The target was a type II toxin-antitoxin system mRNA interferase toxin of the RelE/StbE family, from the Parcubacteria group.

Target sequence: MIAVHFKPTFVRQFKKLPSDLQDEVIEKIHEFKHSKNHKKLKVHKLRGALKNYYSFSIDYKNRIVFQYENNREVVFVYIGDHNIYR

Starting nanobody, numbered sequentially along the chain: QVQLVESGGGLVQAGGSLRLSCAASGRTYRLNAMGWFRQAPGKEREFVAAIVLDGGSTYYADSVKGRFTISRDNAKNTVYLQMNSLKPEDTAVYYCAAVLFLTDLSYLSEEWDYWGQGTQVTVSS

The predicted pose of the binder on its target:
């Protein structure tokens, strides 16, 4: 199981989401903690300016952006439209 | 909605022990962490301890490290604060709190989402 840490910026962005989307995000975070779900969630490394970051899908529009601290720990830094950088 | 109910406060002699309990109810699935704050008369509410509900990582204020232990009941939505080697300076109202996402700013009381009504702990000389 992967330990998940949260940046304050992630929490602020989360709280601006509609309540239905908030519930979906919480569900996907629970799924993310099990690496067997990473392919289904489309976990992948980002390119260019965000090359040290990864993301995974909430739905067709929204993604979580994160970094690995090590193989078993991550930090969530952003949630929102996948076309928006930090 | 989440509701938090504290219990276990009281009067104790310096050097003594107390165990506080906090029972959570409602939409507890959403919670990342639970913890304890305290407020002495004339002072701001200060962080005491927190536990991540998934995985069980714990965090403590420096003033209580080695004396206080936060723990969680696996079968219940309940957290405990075991307070040992109590000092008069530990006298305060102790509040249970819960948060959707624990962060580096969670030592600040305004970052917590849900609060109990508090339980008095009084440590006499």

All structures and mutational effects described here were computed, and none was measured experimentally.

## Mutant 1: Phe101His

Phe101His was predicted to bind far more weakly than the template, meaning the best design so far, here the starting nanobody. Phe101, in the binder's CDR3, had nestled against a hydrophobic patch formed by target Phe6, Phe10, Val11, Phe14 and Ile29. With histidine, no reliable binding pose emerged. A smaller, polar ring probably suited these nonpolar surroundings poorly.

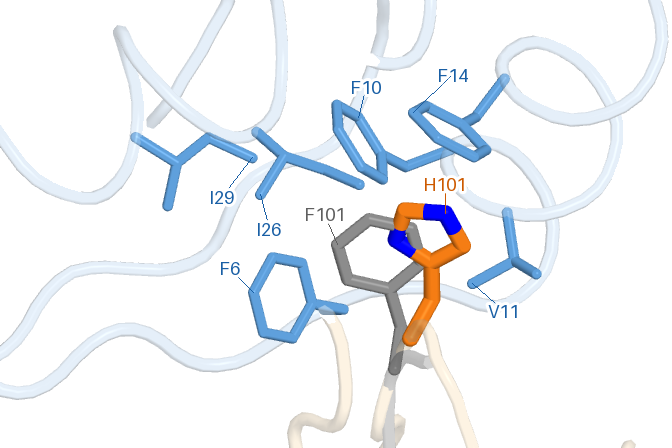
Phe101His overlaid on the template's pose, with the old side chain in gray, the new one in orange, and target residues including Phe6, Phe10 and Phe14 in blue. Only one of the repeated predictions is pictured each time, with dashes for its possible hydrogen bonds; the text goes by what most predictions agree on, which may be fewer bonds.

## Mutant 2: Tyr29Ser

Modeling suggested that the binder lost affinity upon Tyr29Ser. Tyr29, in CDR1, had rested against Ile26 on a target helix, whereas serine made no lasting contact. The short side chain presumably left that hydrophobic surface uncovered.

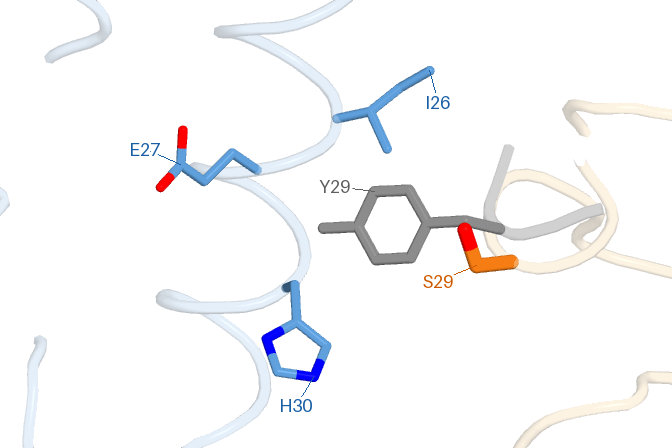
Tyr29Ser beside target Ile26, Glu27 and His30.

## Mutant 3: Phe101Ile

With Phe101Ile in place, the binder was predicted to fall far short of the template. Phenylalanine's contacts with the hydrophobic patch gave way to an uncertain pose. Isoleucine is nonpolar too, so the site appeared to demand a particular shape as well.

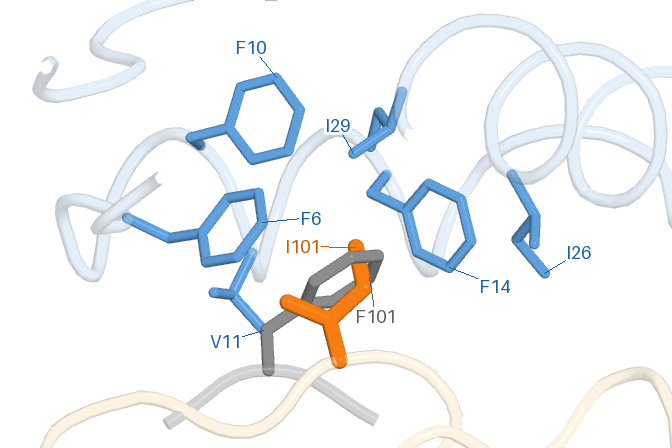
Phe101Ile among target Phe6, Phe10, Val11, Phe14 and Ile29.

## Mutant 4: Thr103Ile

Predicted binding was much weaker for Thr103Ile than for the template. Thr103, in CDR3, had lain against target Phe6 and Pro8, but the mutant could not be placed with confidence. Isoleucine keeps threonine's branching while replacing its hydroxyl with a larger nonpolar group, so crowding or loss of the hydroxyl may have been responsible.

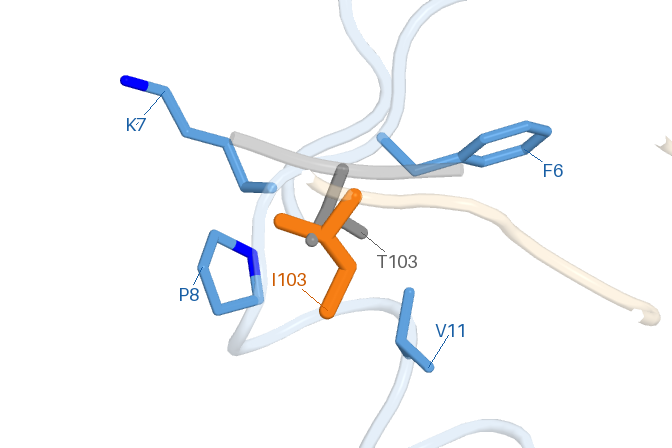
Thr103Ile near target Phe6, Lys7, Pro8 and Val11.

## Mutant 5: Phe101Trp

Upon Phe101Trp, the modeled binder lost much of its affinity. No dependable pose remained. Tryptophan preserved aromatic character, but its double ring was probably too bulky for the space that phenylalanine had filled between target Phe6, Phe14 and their neighbors.

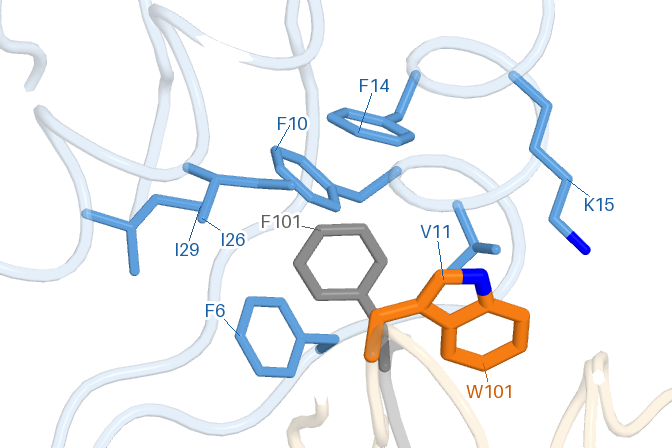
Phe101Trp overlaid on the template's pose, near target Phe6, Phe10, Phe14 and Lys15.

## Mutant 6: Tyr29His

Carrying Tyr29His, the binder roughly matched the template in the predictions. Histidine gave up tyrosine's packing against target Ile26 and only grazed target His30. The contacts did not explain why this was tolerated when serine was not, although keeping a flat aromatic ring may have mattered. The template kept Tyr29.

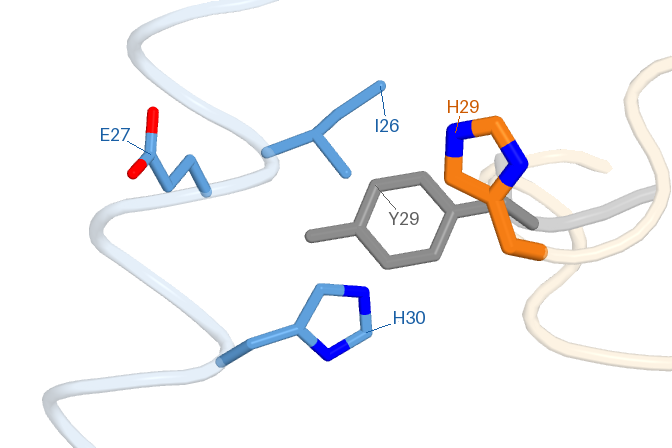
Tyr29His beside target Ile26, Glu27 and His30.

## Mutant 7: Phe101Leu

Phe101Leu gave weaker predicted binding than the template. Leucine still met target Phe6, Phe10, Val11 and Phe14, but no longer reached Ile29. Binder Leu100 now packed against target Phe14, and binder Thr103 against target Val11, apparently without making up the loss. Leucine, branched farther from the backbone than isoleucine, seemed the closer mimic of phenylalanine, though too short to fill the site.

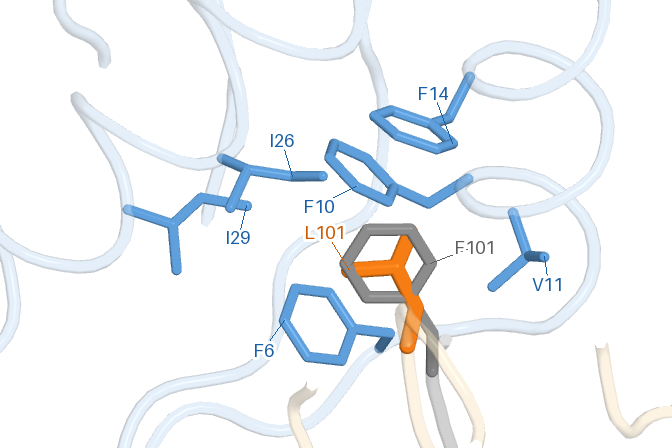
Phe101Leu among target Phe6, Phe10, Val11, Phe14 and Ile29.

## Mutant 8: Leu100Ala

The calculations indicated a loss of affinity upon Leu100Ala. Both residues at this CDR3 position only brushed target Phe14. Elsewhere, binder Tyr29 gained packing and a hydrogen bond with target Asp23, and binder Arg30 gained a hydrogen bond to the backbone of target Ser19. These contacts did not account for the decline. Leucine may have helped to support the loop beside Phe101.

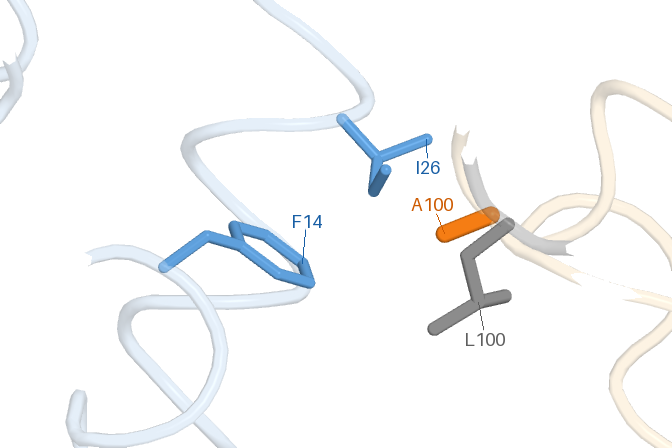
Leu100Ala near target Phe14 and Ile26.

## Mutant 9: Phe101Tyr

With Phe101Tyr, the binder was expected to underperform the template by a wide margin, and its pose became uncertain. Tyrosine adds only a hydroxyl to the ring that had contacted the target's hydrophobic patch. That group probably found too little room, or no hydrogen-bonding partner to offset its burial.

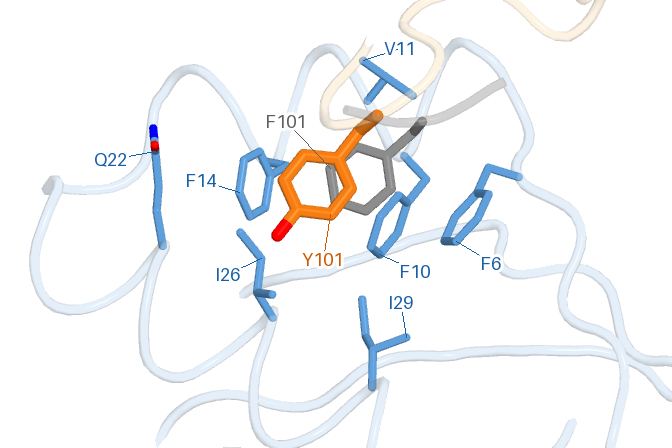
Phe101Tyr overlaid on the template's pose, near target Phe6, Phe14, Gln22 and Ile26.

## Mutant 10: Tyr59Leu

Against the template, Tyr59Leu came out weaker in the predictions. Tyr59, in CDR2, had made glancing contact with target His5, and leucine kept no consistent contact. So small a change in contacts hardly explained the result, though the ring may also have supported the binder's own structure.

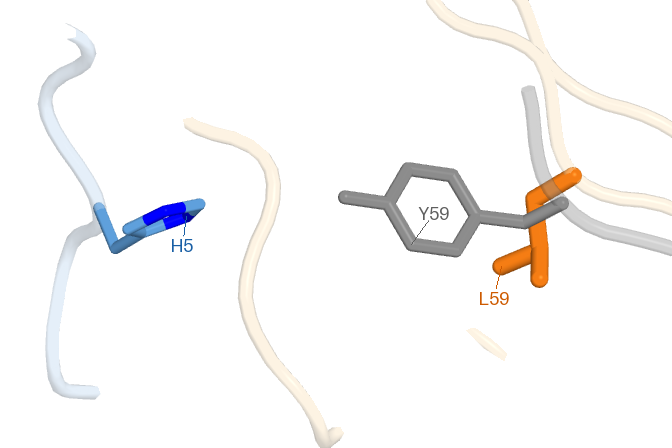
Tyr59Leu near target His5.

## Mutant 11: Asn32Asp

Modeling suggested that the binder gained affinity upon Asn32Asp. Before and after, this CDR1 residue only skimmed target Phe6, so direct contacts offered no explanation. The mutation added a negative charge with almost no change in size, which may have complemented the lysine-rich target. This mutant became the template.

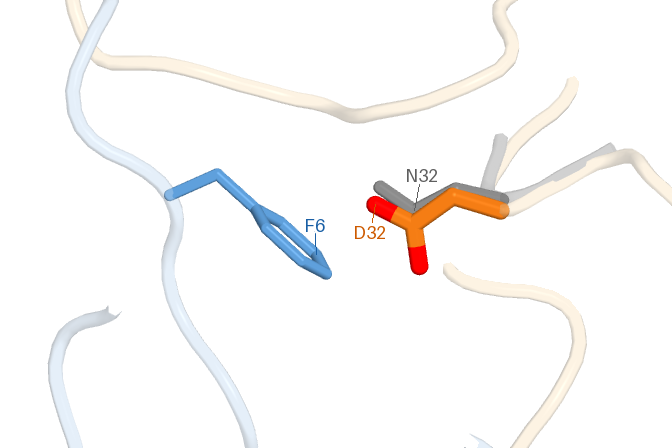
Asn32Asp near target Phe6.

## Mutant 12: Tyr29Asn

With Tyr29Asn added, the binder was predicted to underperform the new template. There, Tyr29 had formed a backbone hydrogen bond with target His30, whereas asparagine had only marginal contact with target Ile26 and His30. Like serine, this small polar residue seemed a poor substitute for a ring.

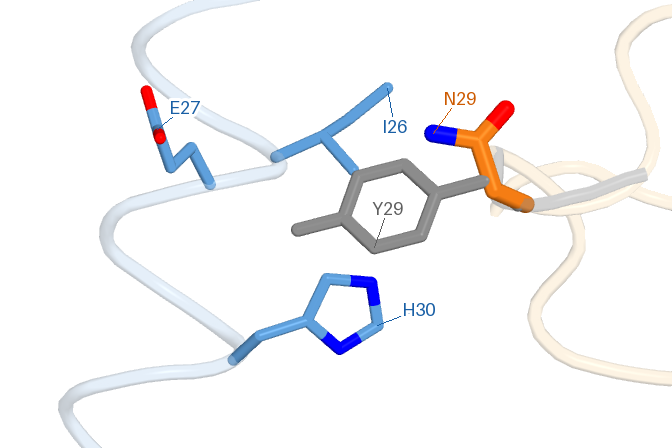
Tyr29Asn beside target Ile26, Glu27 and His30.

## Mutant 13: Phe101Ile

Phe101Ile, now on the template containing Asp32, again gave far weaker predicted binding. Phenylalanine had still occupied the target's hydrophobic patch, and isoleucine again yielded no trustworthy pose. The gain in CDR1 did not appear to relax the shape requirement in CDR3.

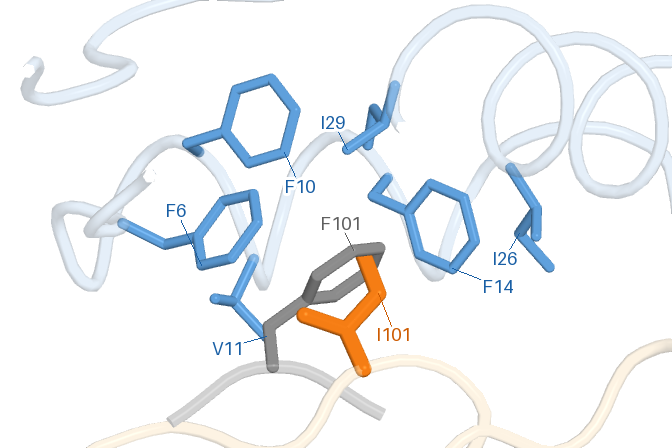
Phe101Ile among target Phe6, Phe10, Val11, Phe14 and Ile29.

## Mutant 14: Tyr29Asp

Modeled affinity fell upon Tyr29Asp. The backbone hydrogen bond with target His30 disappeared, and aspartate formed no stable contact. The salt bridge from binder Arg27 to target Asp23 was also lost, as was the hydrogen bond from binder Arg30 to target Gln22. Besides removing the ring, the mutation put a negative charge near target Glu27, which may have unsettled CDR1.

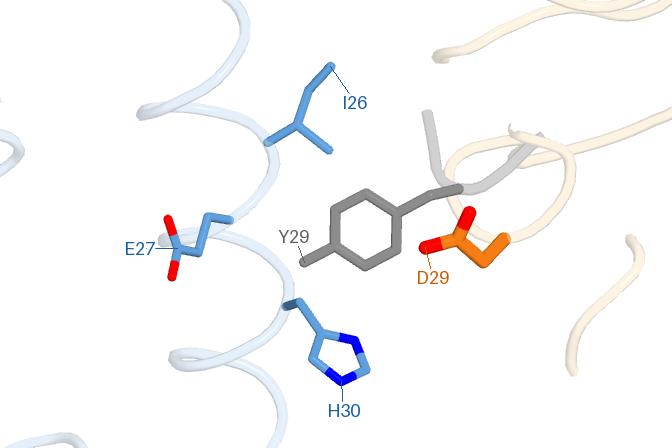
Tyr29Asp beside target Ile26, Glu27 and His30.

## Mutant 15: Asp54Arg

With Asp54Arg in place, the binder lagged far behind the template in predicted affinity. Asp54, in CDR2, had lain against target Met1 and formed a salt bridge with target Lys33. The mutant had no well-defined pose. Reversing the charge probably turned attraction to the lysine into repulsion, and the added bulk may have contributed.

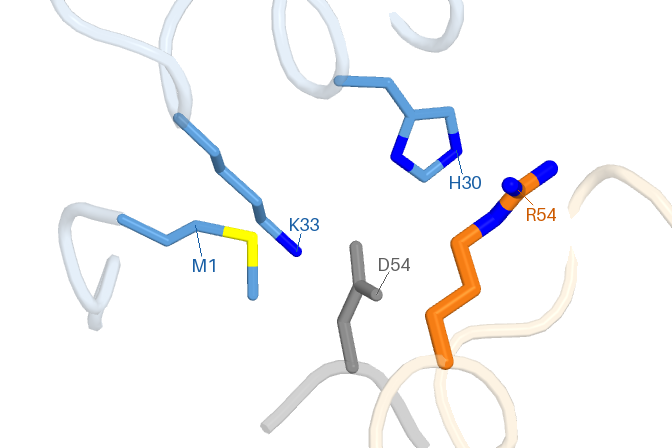
Asp54Arg near target Met1, His30 and Lys33.

## Mutant 16: Arg27Asn

Arg27Asn and the template were about equivalent in predicted binding. Arg27, in CDR1, had formed a salt bridge with target Asp23, while asparagine made no persistent contact. Meanwhile, binder Asp32 took over the salt bridge to target Lys33 from binder Asp54, which gained a hydrogen bond to target His34. Either the Arg27 bridge contributed little or this rearrangement offset its loss. The template kept Arg27.

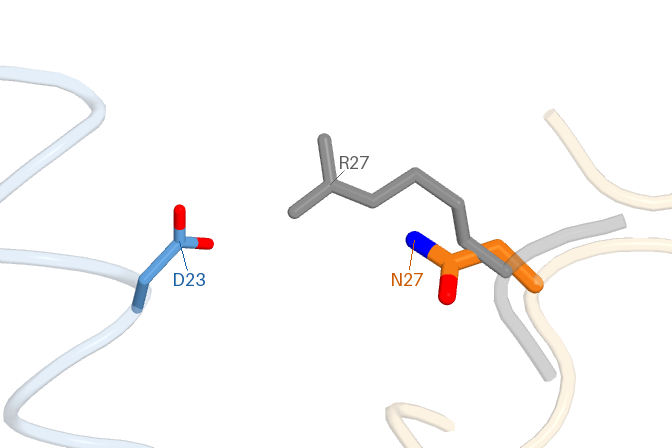
Arg27Asn near target Asp23.

## Mutant 17: Gly55Leu

The computed affinity rose upon Gly55Leu. Gly55, in CDR2, had scarcely reached target Met1, whereas leucine packed against Ala3 on a target strand. The added hydrophobic contact plausibly outweighed the accompanying loss of the hydrogen bond between binder Arg30 and target Gln22. This mutation was retained.

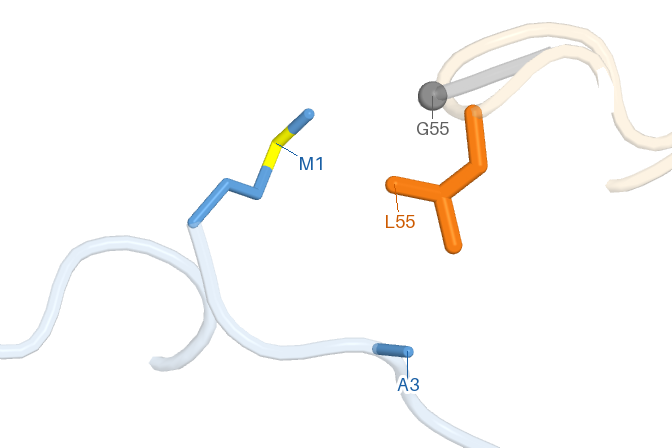
Gly55Leu near target Met1 and Ala3.

## What the predictions favored

The best design overall was Asn32Asp+Gly55Leu. It was predicted to bind more strongly than the starting nanobody, and its interface was modeled with moderate confidence.

Final sequence: QVQLVESGGGLVQAGGSLRLSCAASGRTYRLDAMGWFRQAPGKEREFVAAIVLDLGSTYYADSVKGRFTISRDNAKNTVYLQMNSLKPEDTAVYYCAAVLFLTDLSYLSEEWDYWGQGTQVTVSS

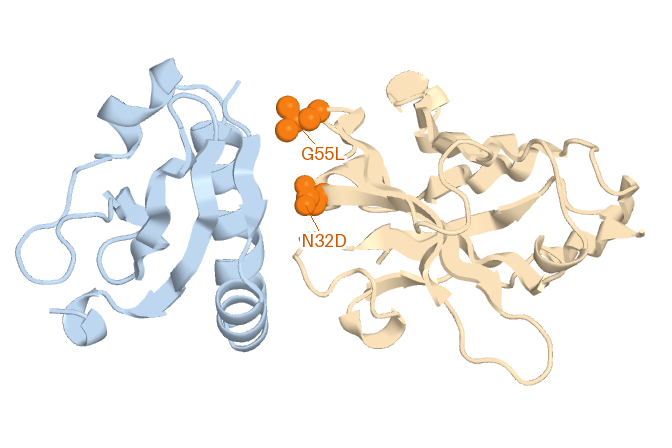
The final complex, with the target in pale blue, the binder in pale orange and the side chains changed by Asn32Asp+Gly55Leu as orange spheres.

Above all, the predictions favored phenylalanine at binder position 101, against target Phe6, Phe10, Val11, Phe14 and Ile29. Every replacement fared worse, with leucine the least damaging. Nearby, they preferred the small Thr103 to isoleucine against target Phe6 and Pro8. Binder Leu105 contacted target Pro8, and binder Asp113 paired with target Lys15, but neither position was varied.

In CDR1, they favored an aromatic ring at position 29, tyrosine or histidine, facing target Ile26 and His30, along with aspartate at position 32. Binder Arg27 and Arg30 both paired with target Asp23, although Arg27 appeared replaceable. In CDR2, they favored the acidic Asp54 opposite target Lys33 and the hydrophobic Leu55 against target Ala3.

The changes to avoid, according to the models, were altering the shape or polarity of Phe101, placing small polar residues at position 29, introducing a positive charge at position 54, and trimming Leu100 or Tyr59, which seemed to matter despite their slight contact with the target.